A helical minibinder against a DarT domain-containing protein

The target is a DarT domain-containing protein from Gammaproteobacteria, possibly a single domain of it: MPIQHTISNLGIQEVLHFTTNSGLVGIFSLNKLVSREQLAKEQALEYITRYNSKFRSDPQWTSYINLSLSRINSSFFGYSKSWHQGEYDFWVILAFRPEILTHGNVLFTTTNNIYRNECIRGDGEASLLKLFDNQVKGKRGAIKSRQESFPKNWTTCEEAEVLYPEDIELKYLIKLYVPNDDTLALASAALSFDERFDSIIIEVNEDKFKGL

The starting binder has 64 residues: MSKEIKGLLEYLEILIKQYDHVMEFVEEKAEEGDEEEERVGEARAAFLAEIIEKAIKRIEEELQ

The site combines a hydrophobic surface, including target V25, L186, A189, A190 and F193, with the loop aromatics Y88 and F90 and a stretch carrying L45, Y47 and R50. The binder's first helix lies against target Y88, F90 and A189, while its second runs from target R50 past Y47 to F193.

All structures and outcomes here are computed, and none comes from an assay. Each variant is made from, and compared with, the best design so far, called the parent sequence.

1. The K17I substitution is predicted to reduce affinity for the target sharply. Binder K17, on the first helix, lies against target Y88, and with isoleucine there the binder has no reliable placement. A long, flexible side chain may suit that ring better than a short, branched one, though this contact alone hardly explains so large a loss.

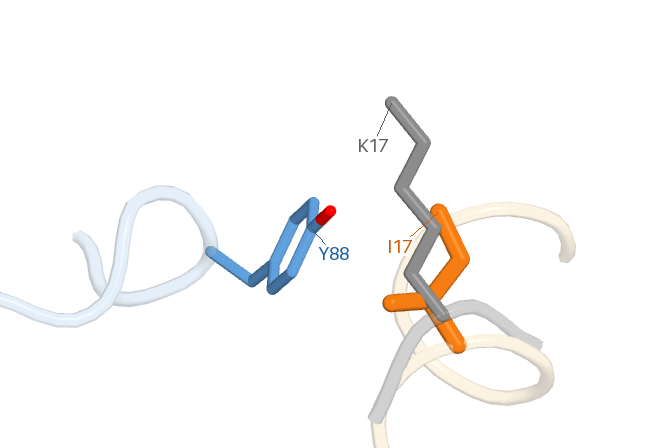
K17I beside target Y88, with the old side chain gray, the new one orange and the target's residues blue. Here and below, any dashes link polar atoms that lie close in one sampled model; only those that persist from model to model count as bonds in the text.

2. Following L8I, R44V and I51M, the modelled complex is much less stable. In the parent sequence, L8 meets target A189, I51 sits against target V25 and F193, and R44 lies along target Y47 and Y51 while forming a salt bridge to E87. Valine cannot supply that charge or reach, but the variant's pose is uncertain and the three effects cannot be separated.

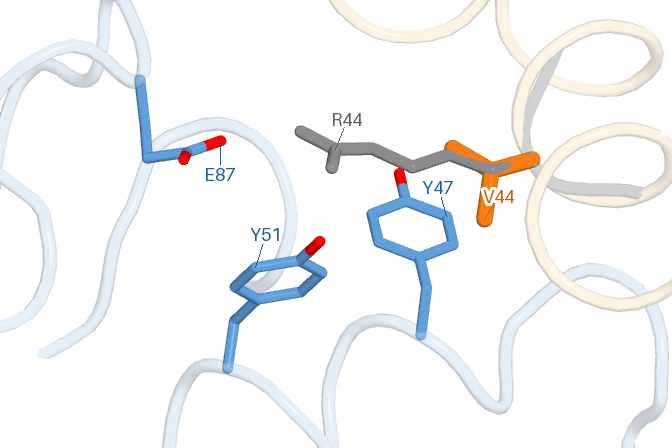
R44V with target Y47, Y51 and E87, the variant superimposed on the earlier pose.

3. With Y11M, I14T and R58H, predicted binding weakens greatly. Binder Y11 nestles among target F90, A189, A190 and F193, binder I14 spans target Y88 and L186, and binder R58 touches target F193 and hydrogen-bonds to the S192 backbone. No dependable pose emerges, plausibly because so much nonpolar surface is removed at once.

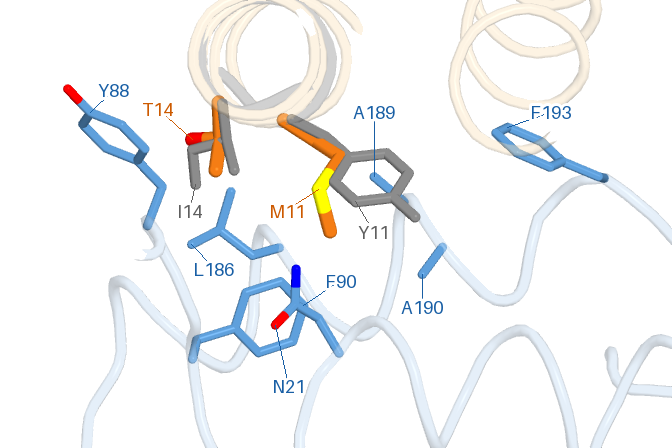
Y11M and I14T overlaid on the earlier pose, near target Y88, F90, L186 and F193.

4. For G7I, Y11L and V40Y, expected binding deteriorates severely relative to the parent sequence. Binder G7 grazes target A185, L186 and A189, so isoleucine may crowd that helix. Meanwhile binder position 11 loses its ring, and position 40 gains one beside target R50. The new arrangement is too uncertain to say which matters.

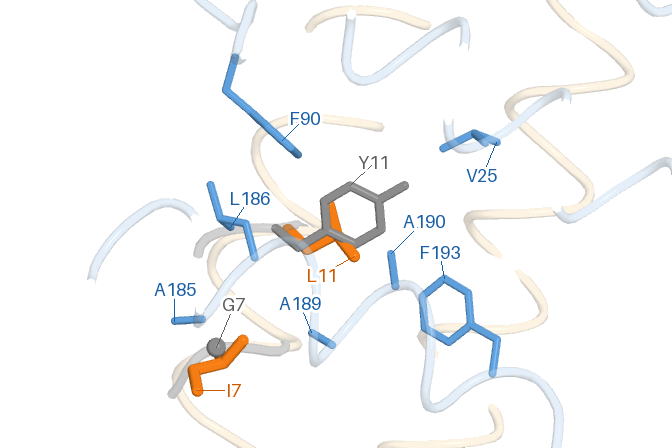
Y11L and G7I among target F90, A185, L186, A189 and F193.

5. The L8W, E37Y and F47I substitutions greatly reduce predicted affinity. They put a bulky indole opposite target A189, remove a salt bridge to target R50, and take away the ring that covers target V25, L45 and Y47. Any of these could be why the binder no longer docks convincingly.

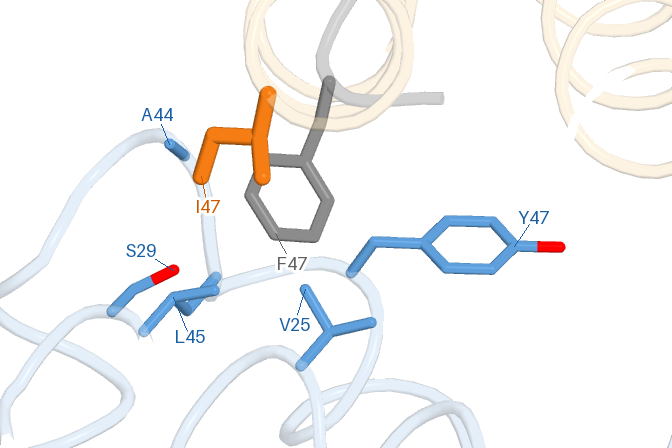
F47I with target V25, S29, A44, L45 and Y47.

6. Following L8F, K17M and E36I, the complex is predicted to be far less stable. Binder position 8 again grows opposite target A189, position 17 loses its charge beside target Y88, and position 36 can no longer form a salt bridge with target R50. Without a trustworthy pose, the cause stays open.

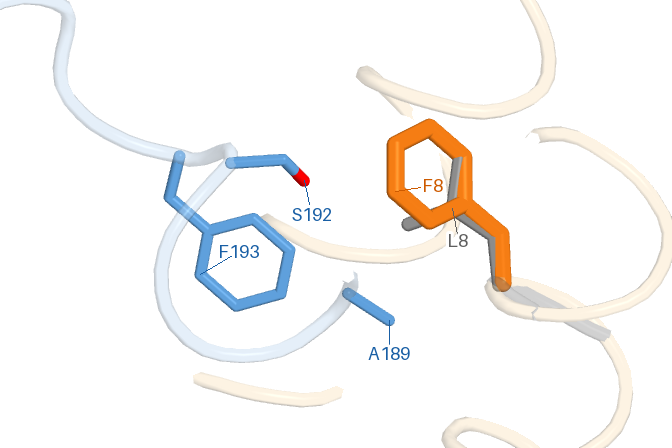
L8F superimposed on the earlier pose, facing target A189, S192 and F193.

7. With G7M, R44V and R58Y, computed binding weakens drastically. Methionine adds bulk where binder G7 approaches the target helix, and the binder gives up the arginines that reach target E87 and the S192 backbone. The new contacts cannot be read reliably. R44V also appears in variant 2, but in neither case alone.

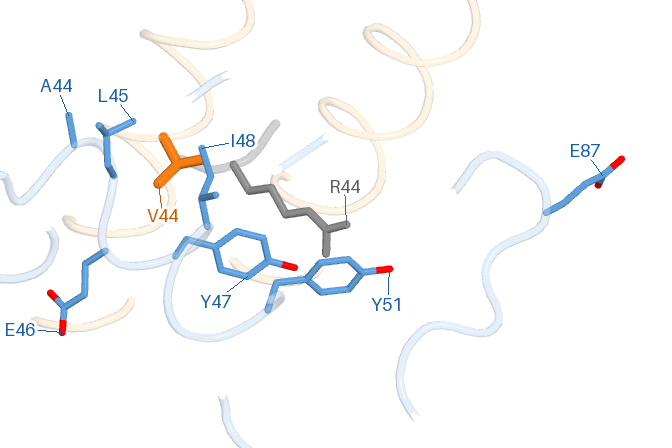
R44V near target L45, Y47, I48, Y51 and E87.

8. For E10F, I14L and K17Y, predicted binding falls far below that of the parent sequence. Binder E10 only brushes target A185 and L186, whereas binder I14 and K17 both rest on target Y88. The variant's placement is unresolved, but variant 1 suggests that replacing K17 could contribute.

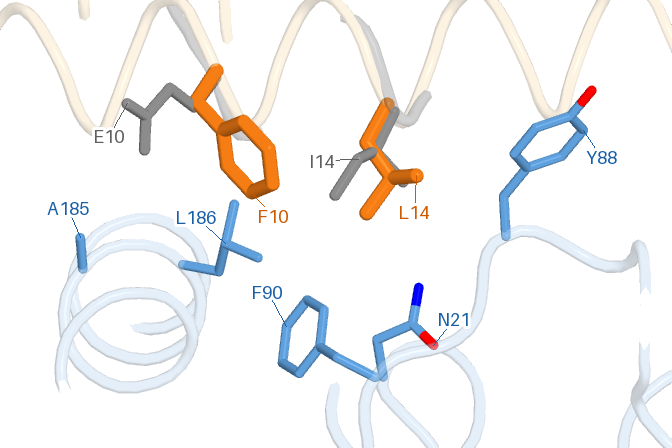
I14L and E10F overlaid on the earlier pose, with target Y88, F90, A185 and L186.

9. The R44Y substitution is predicted to enhance affinity greatly. On the second helix, tyrosine gives up arginine's contacts with target E87 and Y51 and settles against L45, Y47 and I48. A broad ring apparently suits this hydrophobic patch well enough to outweigh the lost salt bridge. Elsewhere, binder L8 reaches target F193, binder I14 reaches target F90, and binder V40 leaves target R50. Binder Q18 trades hydrogen bonds with the target backbone at E87 and Y88 for hydrogen bonding to S22. This variant replaces the starting design as the parent sequence.

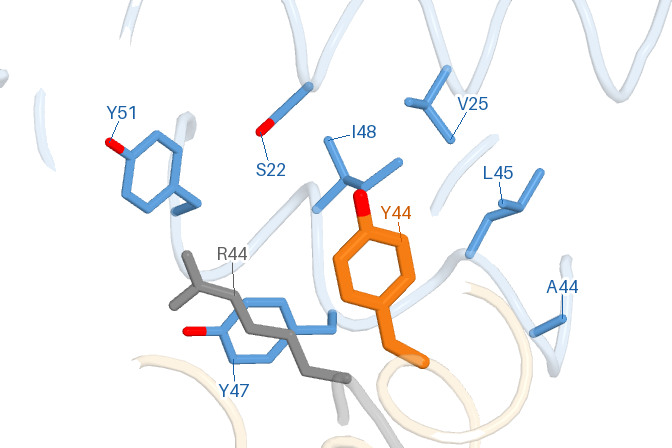
R44Y among target L45, Y47, I48 and Y51.

10. Following V40I, A43N and A55I, the modelled complex is more stable. I40 keeps valine's contacts with target E46 and Y47, N43 engages target Q43 more fully than alanine does, and I55 only skims target A189, S192 and F193, where alanine sits against F193. Binder I51 gains target V25, although binder L8 and Y11 lose target F193 and binder R58 loses a hydrogen bond to target S192. The second helix may be better seated, but no single substitution can take the credit. All three are carried forward.

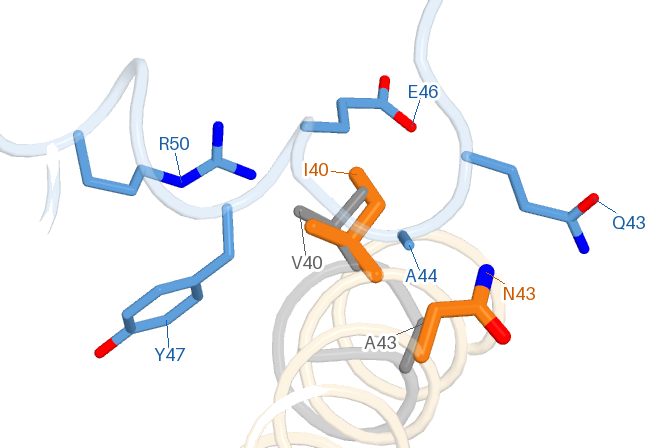
V40I and A43N with target Q43, A44, E46, Y47 and R50.

11. With I55R, predicted binding weakens. Unlike the lightly engaged isoleucine, arginine presses against target A190 and F193 and hydrogen-bonds to the backbone of A189 and A190, while binder I51 loses target V25. The new bonds probably do not repay that loss and the cost of stripping water from a charge in a nonpolar spot.

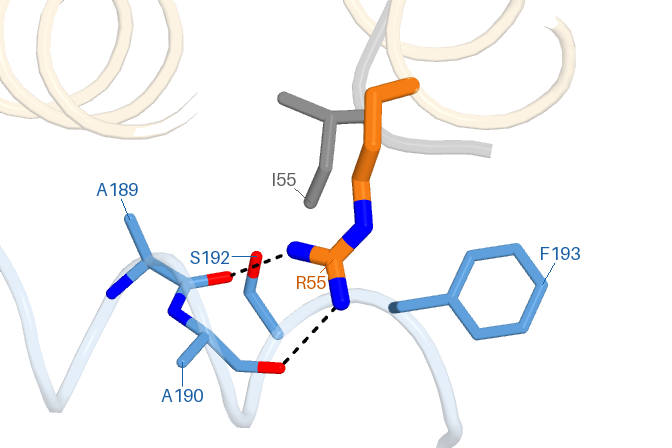
I55R with target A189, A190, S192 and F193.

12. For G7V, I40K and Y44L, computed binding deteriorates sharply against the parent sequence. V7 meets target D182 and L186, K40 loses the hold on target E46 and Y47, and L44 reaches target A44, L45 and I48 but not Y47. The binder shifts, making some new contacts but drawing its L8 and Y11 away from target A189. The result fits a need for the ring at position 44, without isolating it.

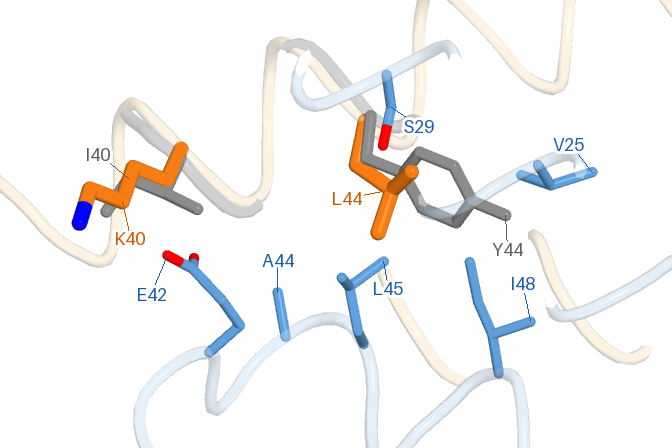
Y44L and I40K near target E42, A44, L45 and I48, with the old binder superimposed on the new pose.

13. The Y11D, Q18Y and F47V substitutions reduce expected affinity. D11 hydrogen-bonds to target S192 but abandons F90 and A190. Y18 exchanges target S22 for a hydrogen bond to N21 and contact with Y88, and V47 falls short of target V25 and S29. The pose moves, and binder I14 leaves target Y88 and F90. New polar contacts seem a poor return for the lost hydrophobic ones.

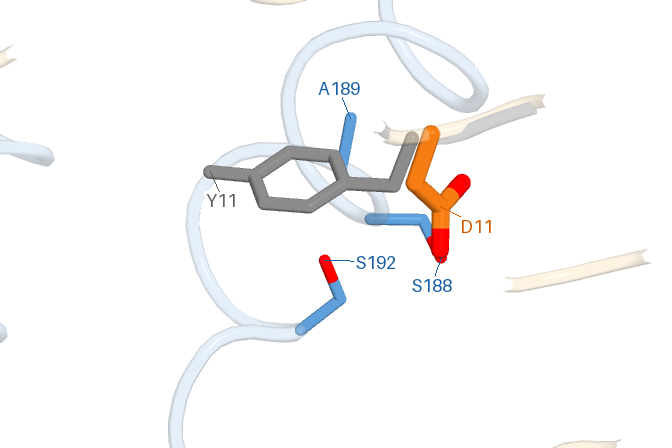
Y11D with target S188, A189 and S192, the old binder overlaid on the new pose.

14. Following E10H, E37L and N43Y, the predicted complex is less stable. H10 makes fuller contact with target L186, and Y43 touches target Q43 just as asparagine does. L37, however, forfeits the salt bridge and scarcely reaches target R50, while binder I51 slips off target V25. These losses are the likeliest explanation.

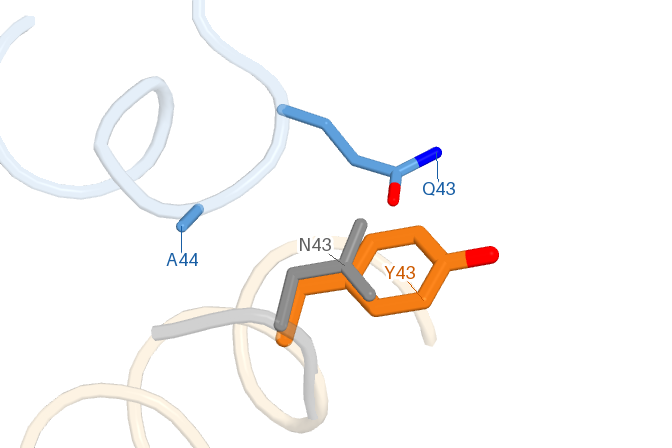
N43Y beside target Q43 and A44.

15. With E4K, G7A and H21E, predicted binding improves. The methyl of A7 rests on target A185, which glycine only grazes. Binder position 4 has no persistent target contact before or after, and E21 drops histidine's faint contacts with target Y47 and Y51. Binder R58 also gains a salt bridge to target D198. Alanine may fill a small gap and steady the first helix, though the charge changes could contribute too. All three enter the parent sequence.

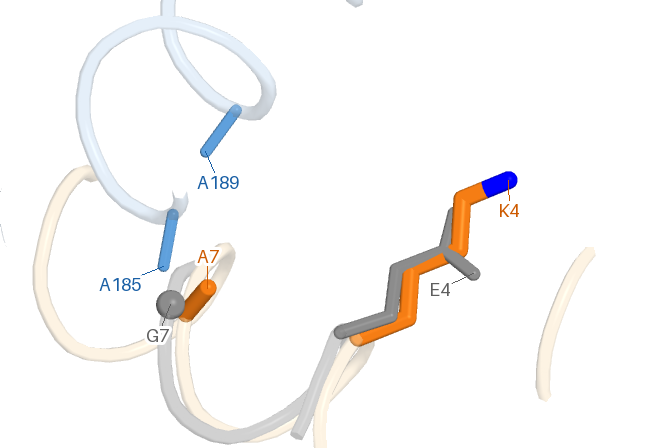
G7A and E4K with target A185 and A189.

16. For I14V, E21H and R58K, modelled binding deteriorates relative to the parent sequence. V14 keeps target Y88 but loses F90 and L186, and H21 merely brushes target Y47. K58 still touches target S192 but lacks both the backbone hydrogen bond and the D198 salt bridge, and binder I55 loses target F193. Even conservative substitutions appear to cost useful reach here.

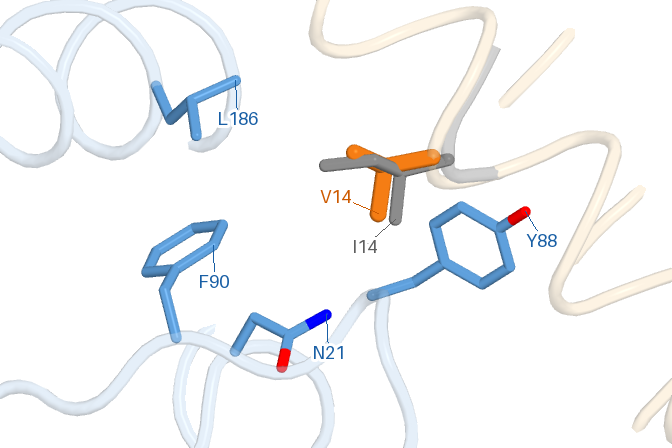
I14V with target N21, Y88, F90 and L186.

The best design is variant 15, which carries E4K, G7A, H21E, V40I, A43N, R44Y and A55I. Its interface is modelled with confidence, and it is predicted to bind far better than the starting design.

Its sequence is: MSKKIKALLEYLEILIKQYDEVMEFVEEKAEEGDEEEERIGENYAAFLAEIIEKIIKRIEEELQ

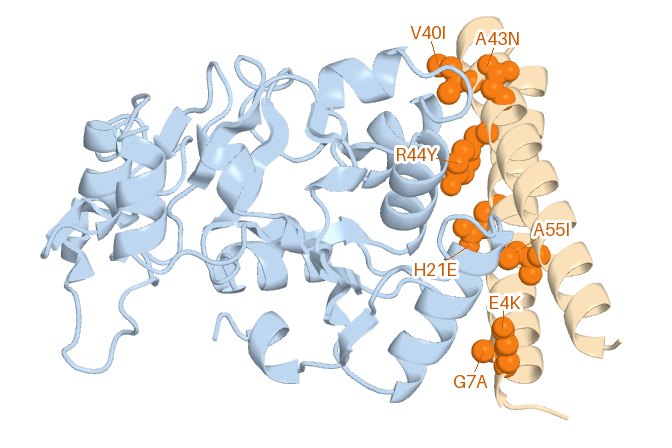
The whole final complex, with the target pale blue, the binder pale orange and side chains that differ from the start as orange spheres.

The predictions favor a hydrophobic binding face with polar contacts at its edges. The clearest preference is for tyrosine at binder position 44, against target L45, Y47 and I48. Along the same helix, binder I40 covers target E46 and Y47, the ring of F47 covers target V25 and L45, and the aliphatic I51 and I55 meet target F193. On the first helix, the favored design has a small A7 at target A185, L8 at target A189, an aromatic Y11 over target F90 and A190, and I14 spanning target Y88, F90 and L186. Around this core, it retains binder K17 at target Y88, Q18 to hydrogen-bond with target S22, an acidic E37 for target R50, and R58 for target S192 and D198.

Single substitutions argue against isoleucine at binder position 17 and arginine at 55. More tentatively, since the evidence comes from combined substitutions, the predictions discourage bulky side chains at 7 and 8, removing the rings at 11, 44 and 47, shortening 14 or 58, and giving up the charge at 37.